Side-chain swaps in a nanobody against an XRE family regulator

The target is a DNA-binding XRE family transcriptional regulator from Flavobacteriales, or possibly one domain of it: MQILRLKEVLAEKNIKSKKLAELVSVTEASISNLVKGDSLPRKDLLIAIAKALDVDVRDLFISTKESVSERIFIQNEDGSFKPIGEIEVRH

The starting binder is a nanobody: QLQLVESGGGLVQAGGSMRLSCAASRNVIDDLMGWHRQAPGKQRELVAKILDTLTDYADSVKGRFTISRDNTKNTVYLQMNSLKVEDTAVYYCAAYDFGTDEEYWGQGTQVTVSS

This is the structural model for those sequences.
């Protein structure tokens, strides 16, 4: 199950997977695992990706609320993001 | 391996409409799909792209062209409305696999817009 929108951000920024691997100094296999949803990046890599793609860290994650805004994904003042307790996280 | 086959091109009068289809040989839900075009004497340019429900368009076609997909048929469409002579080109379907960093291209279909 994929919770990163890394492919979407790459598509929006017109950046290919190999270029991202170069920008953040990791292997292509590492980026491949992230785009496939096989792993999540550690904190330092996550920050490096957000800087390389010129987006906020929160922009790298999907919303767990319904698209028609029936739910709200809260962002705490400290920058953390969690679904509002309804959802489901899961689980 | 991924094979892409375009269809639907042809001759159309300016102001008219046409829909292109791109049939993929496998499920492409995880691929960045796109339509590119190349007019005579010009470089190939991106026309539209789609990843899942995210779409984007070249400025020259916004409001006139719509990219869409039918995942049950492994097919991506380009609906072209209000066609202009400058839309005359060979249109190519393309796919990009983020996991392998590979690009795939179809053979192209000719669209000719007559005035």
């Amino acid at each position: 199950m994929q919770i990163l929108r890394l492919k979407e951000v790459l598509a929006e920024k017109n950046i290919k997977s190999k270029k991202l691997a170069e920008l953040v100094s990791v292997t292509e296999a590492s980026i491949s695992n992230l785009v496939k949803g096989d792993s999540l990046p550690r904190k330092d890599l996550l920050i490096a990706i957000a800087k390389a793609l010129d987006v906020d860290v929160r922009d790298l994650f999907i919303s767990t609320k319904e698209s028609v805004s029936e739910r709200i994904f809260i962002q705490n003042e400290d920058g953390s993001f969690k679904p509002i307790g309804e959802i489901e996280v899961r689980h | 391996q991924l094979q892409l086959v375009e269809s639907g091109g042809g001759l159309v009068q300016a102001g008219g409409s046409m829909r292109l289809s791109c049939a993929a040989s496998r499920n492409v839900i995880d691929d960045l799909m796109g339509w590119h075009r190349q007019a005579p004497g010009k470089q190939r340019e991106l026309v539209a792209k789609i990843l899942d429900t995210l779409t984007d368009y070249a400025d020259s076609v916004k409001g006139r062209f719509t990219i869409s997909r039918d995942n049950t048929k492994n097919t991506v469409y380009l609906q072209m409305n209000s066609l202009k002579v400058e839309d005359t080109a060979v249109y190519y379907c393309a796919a990009y696999d983020f996991g392998t960093d590979e690009e795939y291209w179809g053979q192209g279909t000719q669209v000719t817009v007559s005035s």

Residues are numbered sequentially along each chain, not by an antibody scheme. All structures and outcomes here are predictions, with no laboratory measurement behind them.

The site on the target comprises a helical stretch from Lys7 to Glu12, a loop from Asn14 to Lys16, and the helical residues Ser17, Lys18, Glu28, Ser32, Val35 and Lys36. The nanobody meets it with all three binding loops, using Asp30 and Leu32 in CDR1, Lys49, Leu51 and Leu54 in CDR2, and Tyr96, Phe98, Gly99, Asp101 and Glu103 in CDR3. Every swap is made in the nanobody, and each variant is compared with the parent sequence, meaning the best design so far.

The first variant changes aspartate 31 to tyrosine and lysine 49 to histidine, and is predicted to be advantageous. Position 31 has no stable contact before or after. His49 keeps the lysine's hydrogen bond to the backbone of target Ala11 and also rests against that alanine, but gives up a hydrogen bond to target Asn14. Nanobody Asp30 loses its salt bridge and backbone hydrogen bond to target Lys7. The new packing may help, though the contacts do not clearly explain the gain. Both swaps enter the parent sequence.

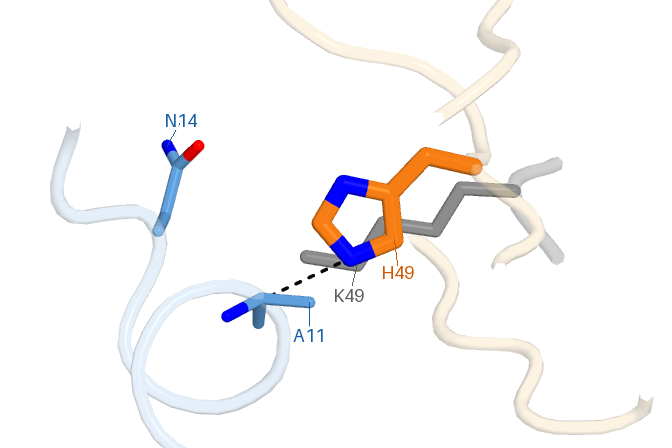
Lysine 49 to histidine beside target Ala11 and Asn14, with the old side chain gray, the new one orange and target residues blue. Only one of the repeated predictions is pictured each time, with dashes for its possible hydrogen bonds; the text counts only contacts that most of the models share.

Swapping aspartate 30 to alanine and leucine 51 to aspartate is predicted to be very damaging. In the parent, Asp30 only grazes target Lys7, whereas Leu51 lies against target Lys7, Glu8 and Ala11. The variant cannot be placed reliably on the target, so its contacts are unknown. Plausibly, aspartate removes nonpolar packing and brings a negative charge too near Glu8. The parent stays.

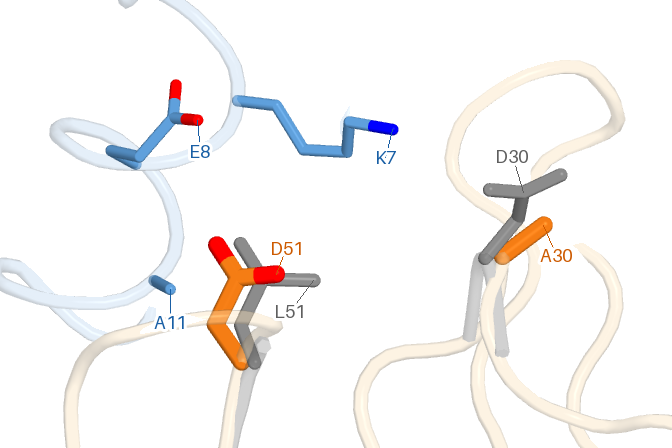
Leucine 51 to aspartate and aspartate 30 to alanine, overlaid on the parent's pose, with target Lys7, Glu8 and Ala11.

With isoleucine 29 to arginine and leucine 32 to arginine, the next variant scores far below the parent and is dropped. Ile29 has no lasting contact, but Leu32 sits against target Ala11. No dependable binding mode emerges for the variant. A long, charged arginine may be a poor partner for alanine's methyl group, especially in a site rich in lysines.

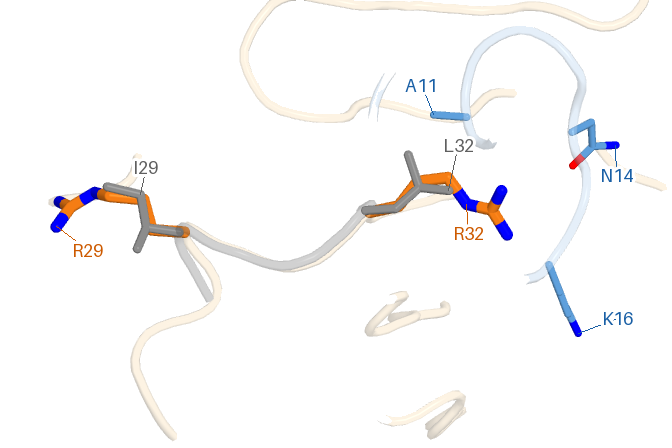
Leucine 32 to arginine and isoleucine 29 to arginine, with target Ala11, Asn14 and Lys16.

Leucine 51 to tryptophan, paired with phenylalanine 98 to leucine, is predicted to weaken binding greatly. The parent's Phe98 nestles among target Lys7, Leu10, Ala11 and Val35, while its backbone hydrogen-bonds to target Ser17. The variant's placement is uncertain, but leucine may underfill that space, and tryptophan may crowd the helix where Leu51 fits. Neither swap is kept.

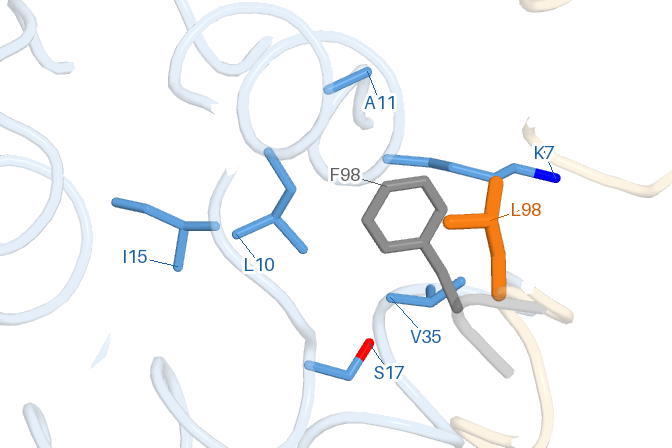
Phenylalanine 98 to leucine, overlaid on the parent's pose, with target Lys7, Leu10, Ala11 and Val35.

A variant carrying leucine 51 to glutamate and phenylalanine 98 to isoleucine badly underperforms in silico, leaving the parent in place. With no trustworthy complex, the explanation rests on the old contacts. Glutamate could be repelled by target Glu8, and branched isoleucine lacks the broad face that phenylalanine offers the target.

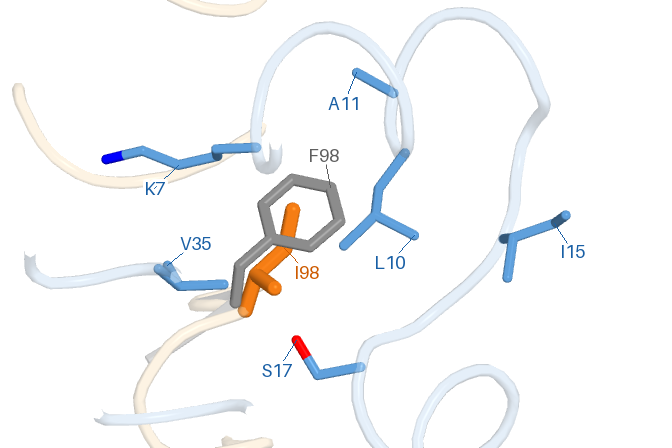
Phenylalanine 98 to isoleucine, overlaid on the parent's pose, with target Lys7, Leu10, Ala11 and Val35.

Changing leucine 32 to valine and aspartate 101 to asparagine gives a variant that is far inferior by the score. The parent's Asp101 leans on target Lys18 and hydrogen-bonds to its backbone, but lies near the like charge of target Glu28. Neutralizing it might be expected to help, yet the variant finds no convincing orientation. Asparagine may suit Lys18 less well, or the shorter valine may fail to reach target Ala11. Both swaps are discarded.

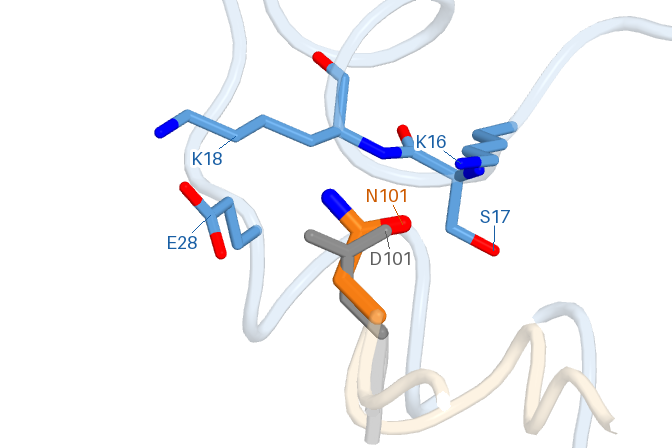
Aspartate 101 to asparagine, overlaid on the parent's pose, with target Lys16, Ser17, Lys18 and Glu28.

Aspartate 56 to asparagine, together with glycine 99 to proline, is predicted to strengthen binding. Pro99 retains glycine's backbone hydrogen bond to target Ser32 and adds packing against target Val35 and Lys36. Its ring may also stiffen CDR3, reducing the cost of ordering the loop. Asp56 only brushes target Glu12, and Asn56 brushes both Glu12 and Ala11, perhaps with less charge repulsion. Nanobody His49 now also rests on target Asn14. Either swap could account for the gain, and both join the parent sequence.

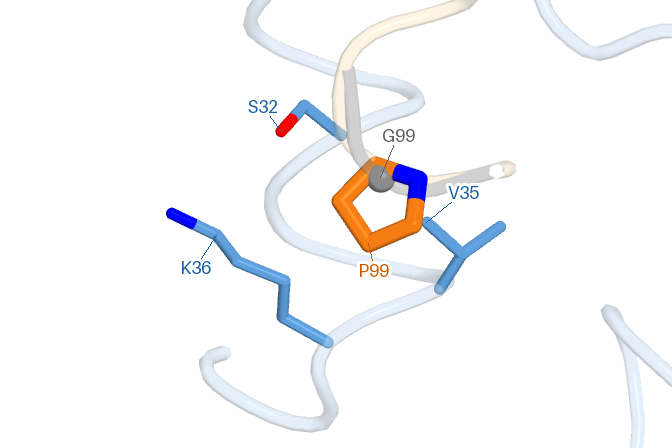
Glycine 99 to proline, with target Ser32, Val35 and Lys36.

The next variant takes histidine 49 to lysine and tyrosine 96 to threonine, and scores far below the new parent. There, His49 contacts target Ala11 and Asn14, while Tyr96 lies along target Lys16 and hydrogen-bonds to the backbone of target Ser17. The variant's contacts cannot be assigned. Since lysine 49 is compatible with the starting interface, suspicion leans toward threonine's short reach, though the pair does not isolate it. The parent stands.

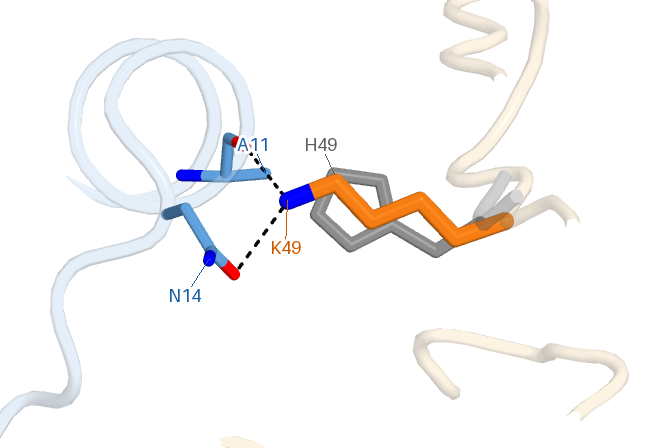
Histidine 49 to lysine, with target Ala11 and Asn14.

Combining proline 99 to asparagine with aspartate 101 to serine is predicted to be highly damaging. Asn99 keeps the contacts with target Ser32 and Lys36 but loses target Val35, as does nanobody Phe98. Ser101 hydrogen-bonds to target Glu28 and lets go of target Lys18. Turning a repulsion into a hydrogen bond apparently cannot repay these losses, and the variant is set aside.

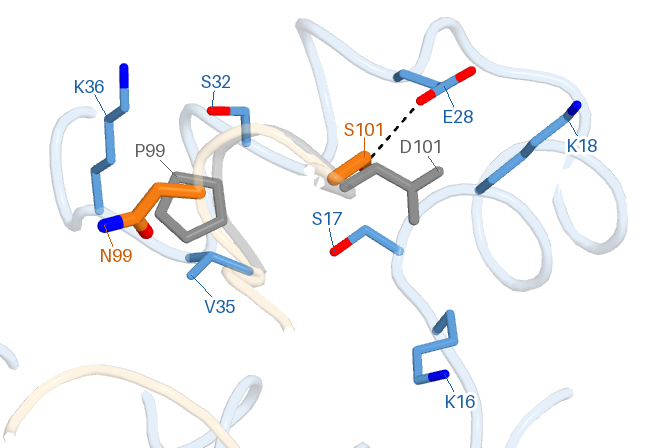
Proline 99 to asparagine and aspartate 101 to serine, with target Lys18, Glu28, Ser32, Val35 and Lys36.

After asparagine 56 to histidine and phenylalanine 98 to tryptophan, the nanobody underperforms in silico by a wide margin. Asn56 is at the fringe of the parent's interface, whereas Phe98 is closely surrounded. Tryptophan's double ring may be too large for the space by target Leu10 and Val35, although no reliable structure confirms this. Neither swap carries forward.

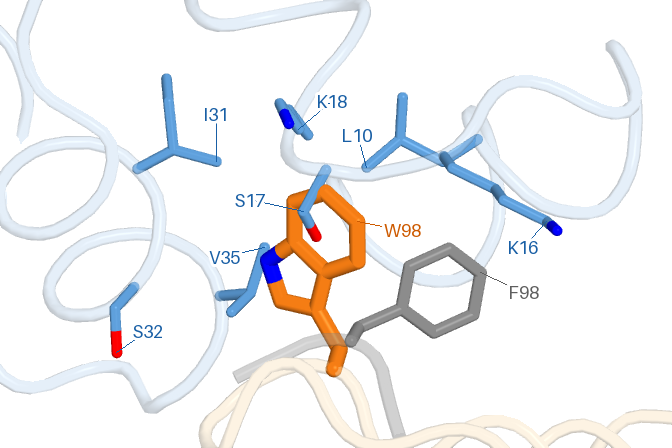
Phenylalanine 98 to tryptophan, overlaid on the parent's pose, with target Leu10, Ser17, Ile31 and Val35.

Swapping tyrosine 96 to histidine and phenylalanine 98 to tyrosine is predicted to weaken binding sharply. His96 still lies against target Lys16 but loses the hydrogen bond to target Ser17. Tyr98 gains hydrogen bonds to the backbone of target Leu10, Ala11 and Ile15, yet no longer packs against target Val35. Nanobody Asp101 shifts its packing from target Lys18 to Ser17, bonding to that serine's backbone and moving clear of target Glu28. Burying polar groups costs them their bonds to water, which may be why the new hydrogen bonds do not compensate. The parent is retained.

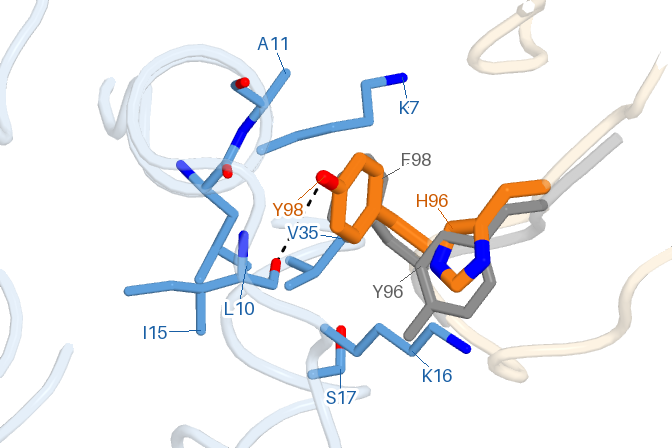
Phenylalanine 98 to tyrosine and tyrosine 96 to histidine, with target Leu10, Ala11, Ile15, Lys16, Ser17 and Val35.

The variant with phenylalanine 98 to serine and proline 99 to threonine is greatly inferior by the score and goes no further. Both original rings touch target Val35. Small hydroxyl-bearing side chains would probably leave this nonpolar patch poorly covered, though the modelled complex is too uncertain to show it.

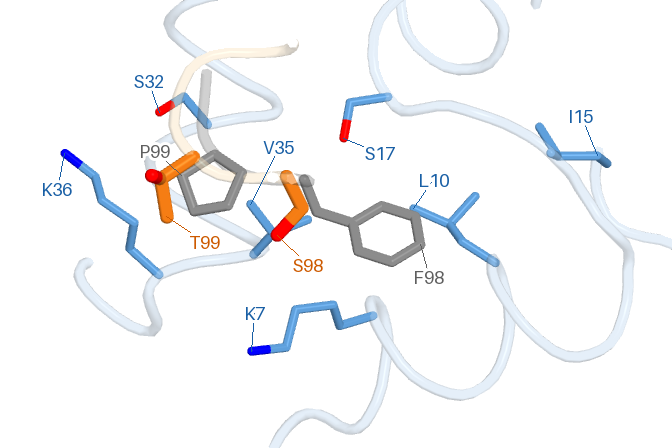
Phenylalanine 98 to serine and proline 99 to threonine, overlaid on the parent's pose, with target Leu10, Ser32, Val35 and Lys36.

Leucine 54 to phenylalanine plus tyrosine 96 to arginine scores far below the parent, which remains unchanged. Leu54 normally sits against target Glu8 and Glu12, and Tyr96 against target Lys16. The variant has no clear docking arrangement. Arginine would put a positive charge beside that lysine, and phenylalanine may be too bulky for leucine's place.

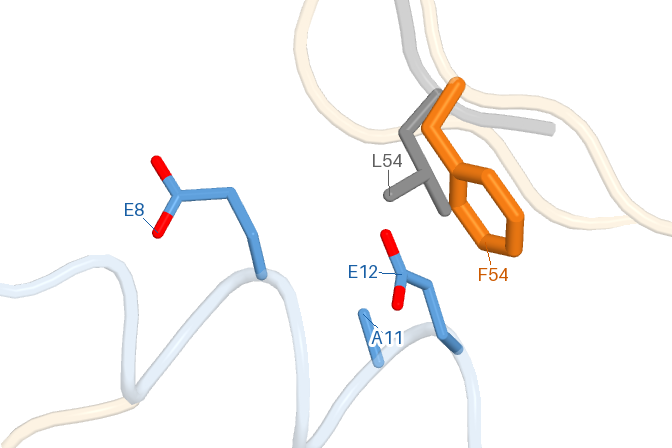
Leucine 54 to phenylalanine, with target Glu8, Ala11 and Glu12.

Changing histidine 49 to leucine and phenylalanine 98 to leucine is predicted to be severely damaging. The new contacts are unresolved, but a leucine side chain cannot supply histidine's hydrogen bond to the backbone of target Ala11. Leucine 98 has now fared poorly alongside two different swaps, which suggests, without proving, that the aromatic ring matters. The pair is dropped.

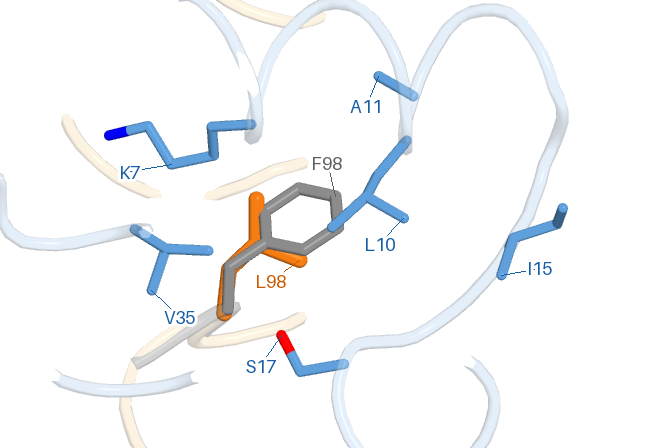
Phenylalanine 98 to leucine, overlaid on the parent's pose, with target Leu10, Ala11, Ile15 and Val35.

With tyrosine 96 to lysine and proline 99 to glycine, the design heavily underperforms in silico and is not kept. No credible complex results. Lysine may be repelled by target Lys16, where tyrosine packs, while glycine removes the ring that meets target Val35 and Lys36 and probably loosens the loop.

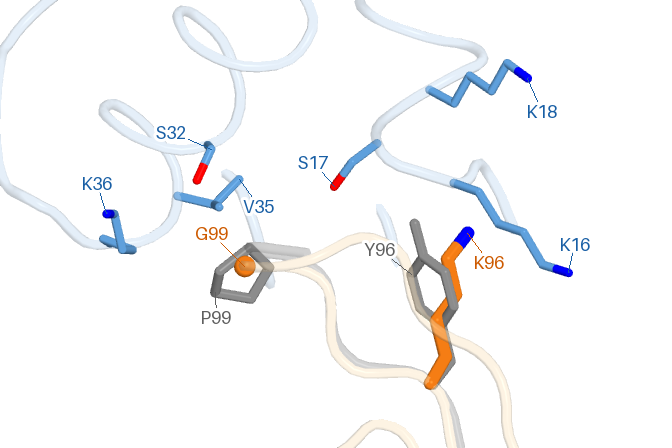
Tyrosine 96 to lysine and proline 99 to glycine, overlaid on the parent's pose, with target Lys16, Ser17, Val35 and Lys36.

Pairing leucine 54 to tyrosine with proline 99 to methionine is predicted to weaken binding greatly. Tyr54 stays against target Glu12 but trades target Glu8 for Ala11. Met99 reproduces proline's contacts with target Ser32, Val35 and Lys36. The contacts alone do not explain so large a drop, which might reflect lost loop rigidity or tyrosine's bulk. The parent holds.

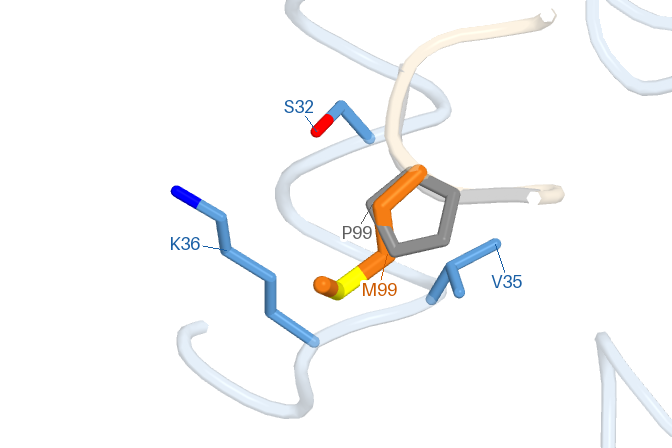
Proline 99 to methionine, with target Ser32, Val35 and Lys36.

Histidine 49 to asparagine with phenylalanine 98 to valine is far inferior by the score, so neither swap is adopted. The variant's position on the target is in doubt. Asparagine could still donate a hydrogen bond but offers less surface to target Ala11 and Asn14, and valine is probably too short to span from target Lys7 to Val35.

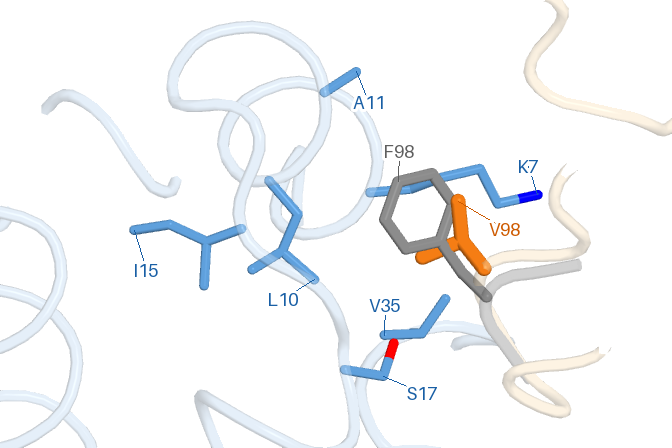
Phenylalanine 98 to valine, with target Lys7, Leu10, Ala11 and Val35.

The best design overall carries aspartate 31 to tyrosine, lysine 49 to histidine, aspartate 56 to asparagine and glycine 99 to proline. It scores far above the starting nanobody, and its interface is predicted with confidence.

Its sequence is: QLQLVESGGGLVQAGGSMRLSCAASRNVIDYLMGWHRQAPGKQRELVAHILDTLTNYADSVKGRFTISRDNTKNTVYLQMNSLKVEDTAVYYCAAYDFPTDEEYWGQGTQVTVSS

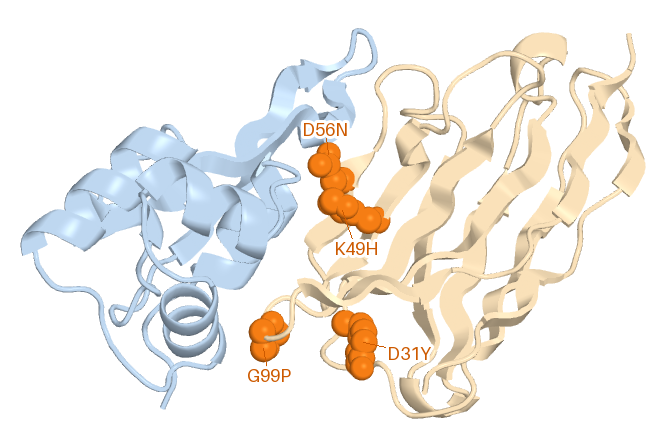
The whole final complex, with the target pale blue, the nanobody pale orange and side chains that differ from the start as orange spheres.

Because the swaps come in pairs, preferences at single positions are inferences. The predictions favor an interface centered on phenylalanine at nanobody position 98, against target Lys7, Leu10, Ala11 and Val35. Every variant that replaces it, whether with a smaller, larger or more polar residue, fares much worse. Beside it they favor a rigid proline at 99, covering target Val35 and Lys36, and tyrosine at 96, which both lies along target Lys16 and reaches the backbone of target Ser17.

In CDR2, the predictions favor histidine at 49, combining packing with a hydrogen bond at target Ala11, and medium-sized nonpolar leucines at 51 and 54 along the target helix. Leucine also remains the preferred residue at 32 in CDR1. Acidic side chains meet the target's lysines: nanobody Asp101 holds Lys18 despite the nearby target Glu28, and nanobody Glu103, never varied, forms a salt bridge with Lys16. Positions 31 and 56 make little or no direct contact. The changes to avoid, by these predictions, are putting charge or extra bulk in place of the leucines, replacing the rings at 96, 98 and 99, and gaining hydrogen bonds at the expense of packing against target Val35.